# Substitutions in a minibinder against a Ferritin/DPS domain-containing protein

The target was a Ferritin/DPS domain-containing protein.

Target sequence: MIPTKPKSSSKSSTDTLQSLTGNLTLLYIKAKNYHWNTTGPNFYGDHHTFDGIQDGALDWIDTVGERIRALQQGICACAAAYLEDAWFPEGDFELDAEGMKADMVKTLDCISAHIMDMIKSGEFDEVTSNILQDLCAFIDKQNYFVRSSL

Starting binder sequence: RRTLEQRGRVTDPHELFALIKSALRRFRPEPLSGAVALAMQALAIEMSRLISRRGIDRARVVREADGLRITVSARRVGPETFEVTVRVEDLTQ

Predicted structure:
Amino acid sequence: MIPTKPKSSSKSSTDTLQSLTGNLTLLYIKAKNYHWNTTGPNFYGDHHTFDGIQDGALDWIDTVGERIRALQQGICACAAAYLEDAWFPEGDFELDAEGMKADMVKTLDCISAHIMDMIKSGEFDEVTSNILQDLCAFIDKQNYFVRSSL
Amino acid sequence: RRTLEQRGRVTDPHELFALIKSALRRFRPEPLSGAVALAMQALAIEMSRLISRRGIDRARVVREADGLRITVSARRVGPETFEVTVRVEDLTQ
């Protein structure tokens, strides 16, 4: 018999990776929001800081999404699904620069905690776990940049 | 009508968002619909803006989506702390 629909624990862990791709996409959008809308005496530094988060998030979305495909699972690139699985609120472009940075710190903390929980769960193969560890390091480094500019 | 109230103390928009999401997930365990997810985001932003204004001690926002009425009420209990009540009401019954 040829299986037409795989059903395994790897699909459950793939659903968790799907949620991560969505939340990285929401991070990308929030970073772009603040990149566009930040103002004030520290504009140049803040603009560049948000740009770095935006650009890095875009690369990591691709890496995680392609890992799901390498695990031979489908991936939903579906804006509605991303919002349904959101871990954090959308960005607020009415905030001032200090508010945007404070919000980003909380956002990056939230994402880092979710990724760390995924790593600690033990449900992912070693290659996926390595990707998660590198991603967590990226998130934490970006958070260090944002915190240092408050 | 079926209703749920969930209360918590929040100090920032992320705690507010988490409280709203928790109330919705307790009321309806299945995945949130797109309409409810949009309402959740709107409630979080609108309430966050209201309680960030100087001199605000109370605020209330309401959204209806997918047959639900979701009410978020806030009362200041400290310098940066609000006690928030999320009420979810099923309008279809």

All structures and outcomes below were predicted by computation and assessed at the binding interface, rather than measured.

## Trial 1. His14→Leu and Ala37→Ile

Under His14→Leu and Ala37→Ile, predicted binding was far worse than for the starting binder, which remained the working design. In binder helix 1, His14 had hydrogen-bonded to target Asp103 and packed against Pro89, Lys106 and Thr107. Leucine cannot make that bond, and it lay against target Phe88, Pro89, Lys106 and Cys110.

In helix 2, Ile37 met target Leu83 and Glu84, as alanine had. However, binder Gly34 lost its backbone hydrogen bond to target Glu84, whose backbone gained one from binder Lys21. Binder Gln41 also lost its bond to target Phe88 and its contact with Pro89. The bulkier isoleucine may have shifted the helix, although this trial could not separate the two substitutions.

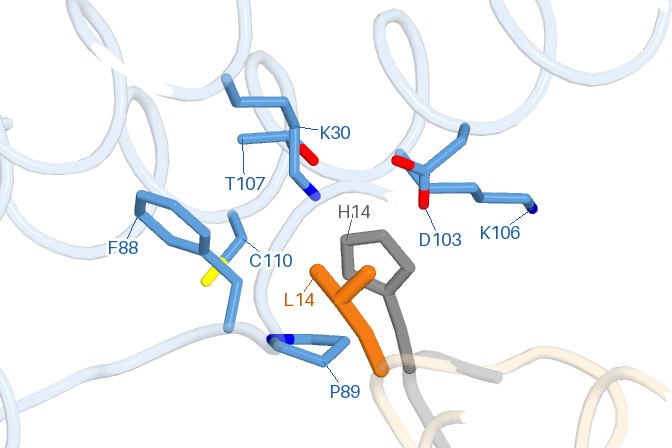
His14→Leu is shown with the old side chain in gray, the new one in orange and target residues, including Phe88, Asp103, Lys106 and Cys110, in blue. Here and below, any dashes link polar atoms that lie close in one sampled model; the text goes by what most predictions agree on, which may be fewer bonds.

## Trial 2. Gln41→Leu and Ile45→Ser

In silico, the affinity of the Gln41→Leu, Ile45→Ser variant declined sharply relative to the working design. From binder helix 2, Gln41 had hydrogen-bonded to the backbone of target Phe88 and Glu90 while resting on Pro89 and Glu90. Leu41 contacted only target Leu83. Ser45 gave up isoleucine's faint contact with target Glu90, Gly91 and Asp92, and binder Arg49 stopped packing against target Glu94. Exposed loop backbone needs polar partners, so losing the glutamine amide was a plausible cost, as was shortening residue 45.

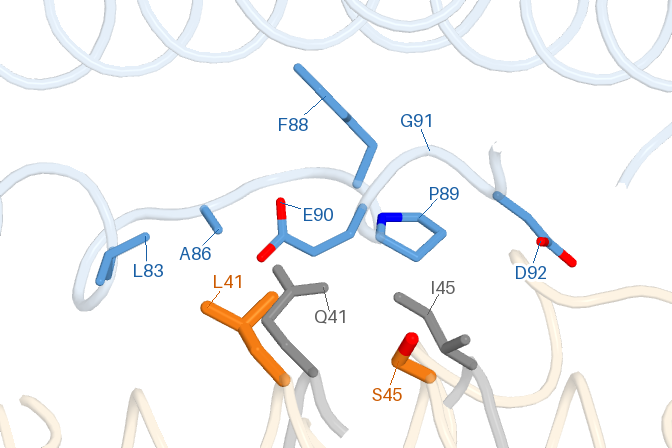
Gln41→Leu and Ile45→Ser are shown with target Leu83, Ala86 and Phe88 through Asp92.

## Trial 3. Lys21→Met and Arg49→His

Lys21→Met with Arg49→His likely made a much poorer binder than the working design. Lys21, in helix 1, had donated a hydrogen bond to the backbone of target Ala86, whereas methionine only grazed Ala86 and Trp87. Arg49, in helix 2, had formed salt bridges with target Asp92 and Glu94. Histidine, shorter and mostly uncharged, packed against and hydrogen-bonded to Asp92 alone. The lost charge pairing with this acidic loop offered a reasonable explanation, though neither change was isolated.

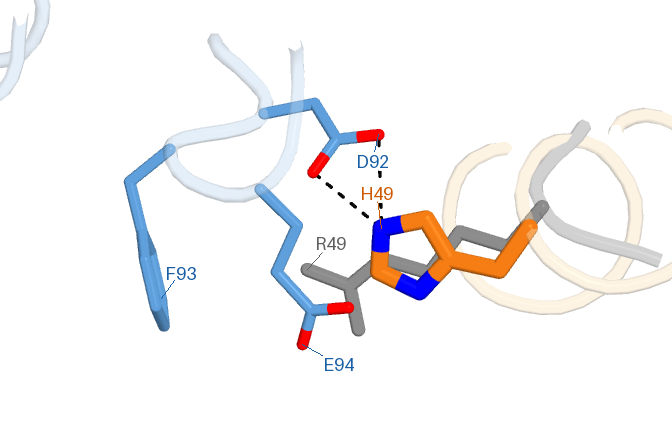
Arg49→His is shown with target Asp92, Phe93 and Glu94.

## Trial 4. Asp12→Ser and Lys21→Arg

In a word, the prediction for Asp12→Ser with Lys21→Arg was worse. Binder loop residue Asp12 had formed a salt bridge with target Lys106, and neutral serine kept the packing without the charge pair. Arg21 preserved the positive charge of lysine but lost the hydrogen bond to target Ala86, only brushing that residue and Glu84. The missing salt bridge may have mattered, but the two effects could not be separated.

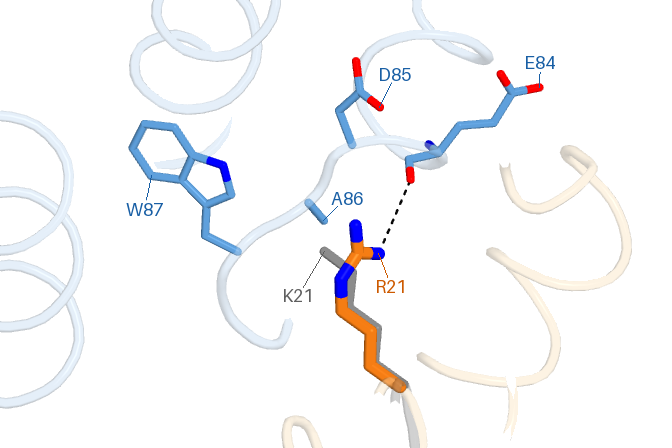
Lys21→Arg is shown with target Glu84, Asp85, Ala86 and Trp87.

## Trial 5. Arg54→Pro

In the modelled complex, the Arg54→Pro variant bound about as favorably as the working design. Neither residue at this binder loop position made lasting contact with the target. The loop apparently tolerated both the lost charge and the stiffer backbone of proline. The substitution was not carried forward.

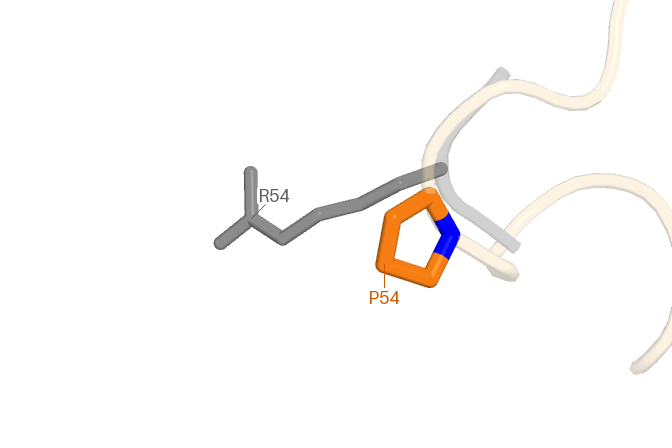
Arg54→Pro is shown, with no target residue near enough to be drawn.

## Trial 6. Ala35→Ser

The Ala35→Ser mutant was expected to bind much as the working design did. Although position 35 lay in binder helix 2, neither alanine nor serine engaged the target consistently. The added hydroxyl presumably had no partner across the interface, and the starting sequence remained the working design.

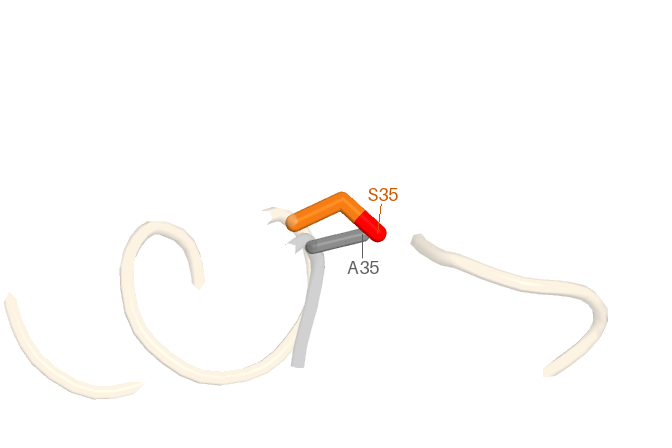
Ala35→Ser is shown, with no target residue within drawing range.

## Trial 7. Lys21→His and Leu32→Lys

Under Lys21→His and Leu32→Lys, predicted binding was worse. His21 lost the hydrogen bond to target Ala86 and made no persistent contact in its place. In the binder loop before helix 2, Leu32 had only skimmed target Glu84. Lys32 packed against that residue and hydrogen-bonded to its backbone, but formed no salt bridge, and binder Gly34 lost its own bond to Glu84. With contacts both gained and lost, the cause of the decline was unclear.

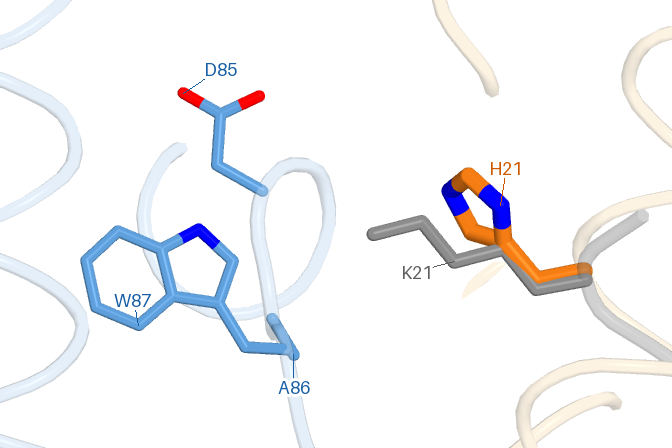
Lys21→His is shown with target Asp85, Ala86 and Trp87.

## Trial 8. Ile45→Leu

In silico, the affinity of the Ile45→Leu variant improved over the working design, which it replaced. Isoleucine, in binder helix 2, had made only glancing contact with target Glu90, Gly91 and Asp92, whereas leucine packed against Asp92. The two side chains are equal in size, but leucine branches farther from the backbone. That shape probably fitted the target loop more closely, and leucine's greater preference for helices may also have helped.

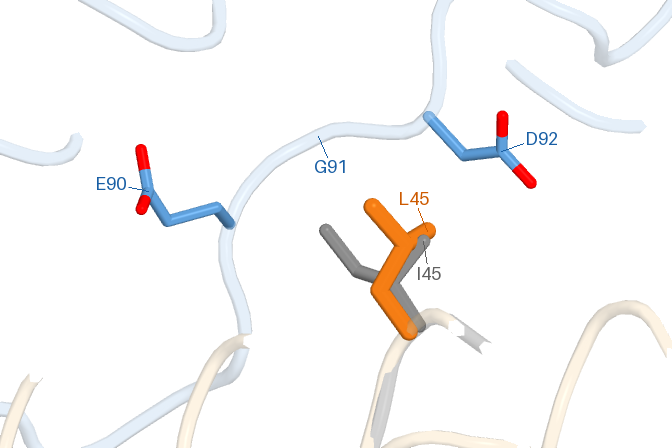
Ile45→Leu is shown with target Glu90, Gly91 and Asp92.

## Trial 9. Lys21→Asn

Lys21→Asn likely left the binder on par with the working design, and it was not retained. The shorter asparagine lost the hydrogen bond to the backbone of target Ala86 and scarcely reached that residue. The bond therefore appeared dispensable. This suggested that its loss alone did not explain trials 3, 4 and 7, although the side chains placed there could have carried costs of their own.

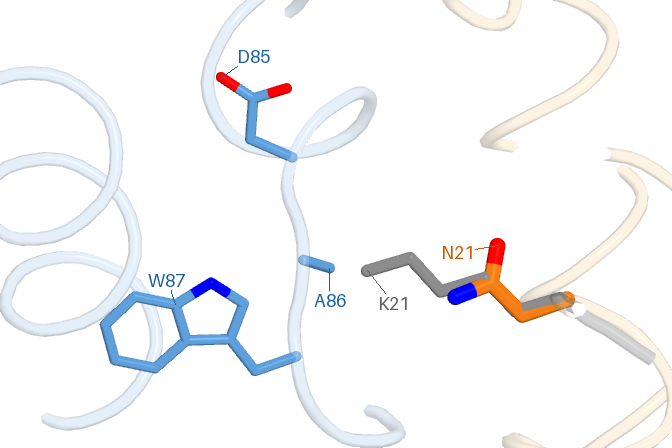
Lys21→Asn is shown with target Asp85, Ala86 and Trp87.

## Trial 10. Phe17→Leu and Arg49→Tyr

The short verdict on Phe17→Leu with Arg49→Tyr was far worse predicted binding. The variant could not be placed reliably on the target, so its new contacts were unknown. In binder helix 1, Phe17 had covered target Ala86, Trp87, Phe88 and Pro89, a largely nonpolar stretch suited to a broad aromatic ring. Leucine offers less surface, and tyrosine cannot reproduce the salt bridges from Arg49 to target Asp92 and Glu94. Either change, or both, could have undermined the complex.

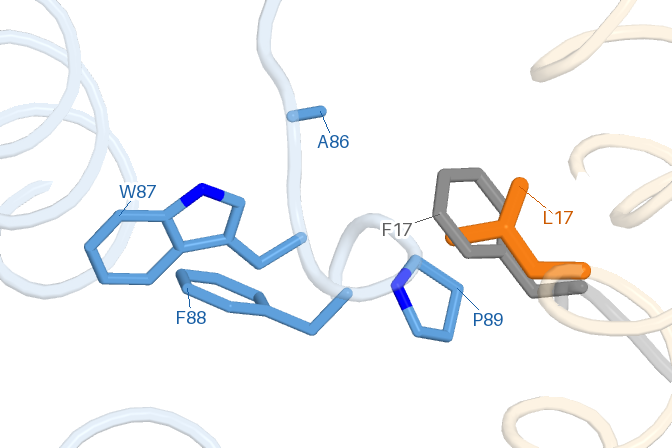
Phe17→Leu is shown with target Ala86, Trp87, Phe88 and Pro89.

## Trial 11. Leu32→Arg and Ala44→Val

In the modelled complex, the Leu32→Arg, Ala44→Val variant bound more favorably and became the working design. Where leucine had lightly touched target Glu84, Arg32 packed against it and formed a salt bridge with Asp85, which Lys32 had not done in trial 7. In binder helix 2, Val44 just reached target Pro89, where alanine had made no stable contact. The new charge pair seemed the likelier source of the gain, but valine may have contributed.

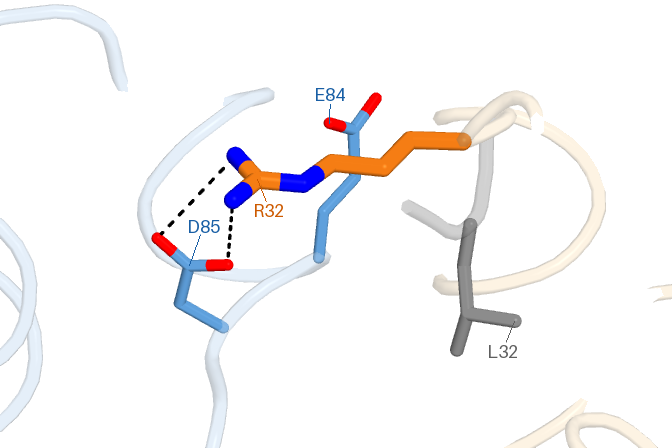
Leu32→Arg is shown with target Glu84 and Asp85.

## Trial 12. His14→Leu

The His14→Leu mutant was expected to bind about as avidly as the working design, and it was not carried forward. Leu14 gave up the hydrogen bond to target Asp103 and the contacts with Pro89 and Thr107, kept Lys106, and gained Phe88 and Cys110. Binder Val44 settled against target Pro89, while binder Gln41 lost its bond to the target Phe88 backbone. Nonpolar packing apparently offset the lost polar contacts. This pointed to Ala37→Ile as the main liability in trial 1, although the background sequence had since changed.

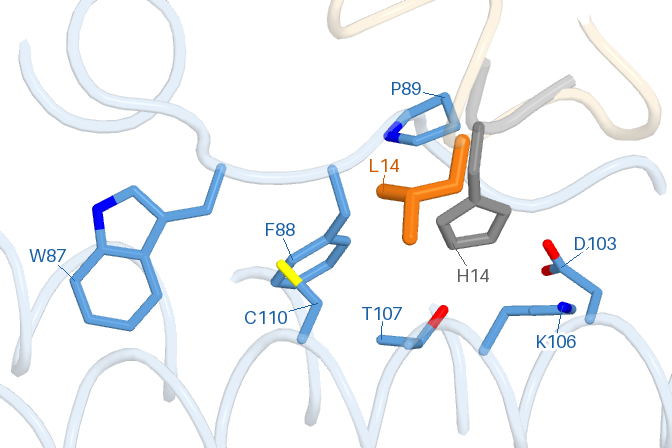
His14→Leu is shown with target residues including Phe88, Pro89, Asp103, Lys106 and Cys110.

## Trial 13. Pro13→Val and Ala37→Leu

Under Pro13→Val and Ala37→Leu, predicted binding was far worse. In binder helix 1, Val13 packed against target Pro89, which proline had only grazed, and Leu37 retained alanine's contacts with target Leu83 and Glu84. Binder Lys21 gained a hydrogen bond to the backbone of target Glu84, and binder Arg25 formed a salt bridge with its side chain.

Along helix 2, however, binder Leu38 left target Leu83, and binder Gln41 lost its bond to target Phe88 and its contact with Pro89. The resemblance to trial 1 suggested that a large residue at position 37 pushed the helix out of place, though a cost from replacing Pro13 was not excluded.

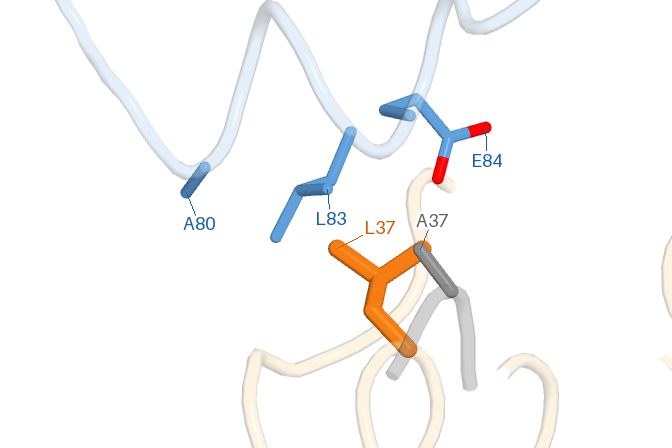
Ala37→Leu is shown with target Ala80, Leu83 and Glu84.

## Trial 14. Arg32→Asn and Leu45→Asn

In silico, the affinity of the Arg32→Asn, Leu45→Asn variant fell far below that of the working design. Asn32 lost the salt bridge to target Asp85 and kept only marginal contact with Glu84, which binder Ala37 also ceased to pack against. Asn45 exchanged leucine's packing on target Asp92 for light contact with Glu90, Gly91 and Asp92. Asparagine probably lacked the reach and charge useful at position 32 and the nonpolar surface useful at position 45, although their shares of the loss were unresolved.

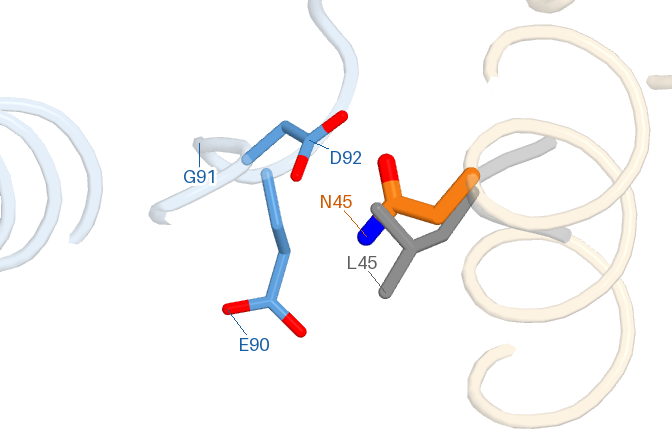
Leu45→Asn is shown with target Glu90, Gly91 and Asp92.

## Trial 15. Gly34→Pro and Ser52→Arg

Gly34→Pro with Ser52→Arg likely made a better binder, and both were carried forward. Early in binder helix 2, Pro34 replaced glycine's backbone hydrogen bond to target Glu84 with packing against Ala80 and Glu84. Proline is often well tolerated in the first turn of a helix and may have stiffened it. At the far end, Ser52 had made no sustained contact, whereas Arg52 formed a salt bridge with target Asp92 and lay against Leu95. Both added contacts, so neither could be credited alone.

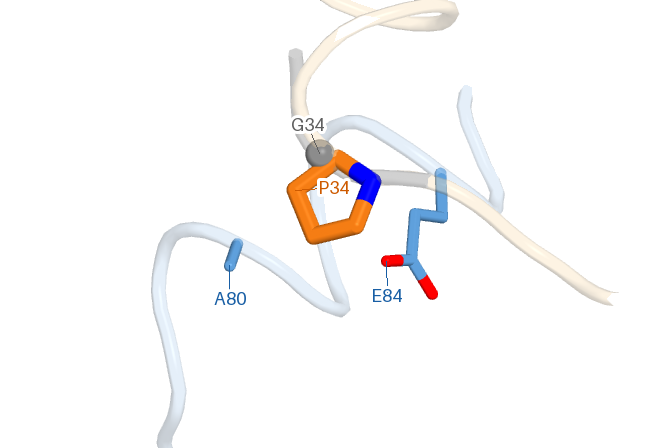
Gly34→Pro is shown with target Ala80 and Glu84.

## Resulting design and target preferences

The best design came from trial 15 and carried Leu32→Arg, Gly34→Pro, Ala44→Val, Ile45→Leu and Ser52→Arg. It was predicted to bind far better than the starting binder, with a confidently modelled interface.

Final binder sequence: RRTLEQRGRVTDPHELFALIKSALRRFRPEPRSPAVALAMQALVLEMSRLIRRRGIDRARVVREADGLRITVSARRVGPETFEVTVRVEDLTQ

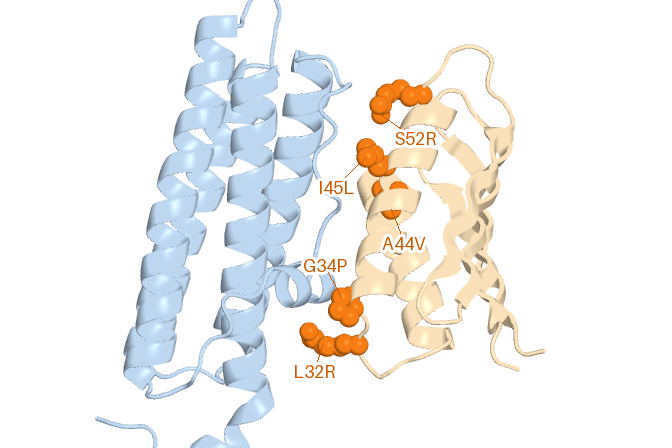
The whole final complex is shown with the target in pale blue, the binder in pale orange and side chains that differ from the start as orange spheres.

The predictions favored a binder that followed the target from Leu83 to Leu95, with a nonpolar center flanked by charge pairs. At the center, binder Phe17 covered target Ala86 through Pro89, and binder Gln41 supplied an amide to the loop backbone. Arginines suited the acidic flanks: binder Arg32 paired with target Glu84 and Asp85 in the final model, binder Arg49 with target Asp92 and Glu94, and binder Arg52 with target Asp92. Binder Asp12 complemented target Lys106.

Close packing was favored from leucine at binder position 45, a small alanine at 37 and proline at 34. Only the leucine's benefit was isolated, and the other preferences rested on paired substitutions. Position 14 accepted histidine or leucine, position 21 accepted lysine or asparagine, and the changes tried at 35 and 54 made little difference.

The predictions argued against bulk at binder position 37, small polar residues at 45, a smaller side chain at 17, loss of the amide at 41, and removal of the charges at 12, 32 or 49.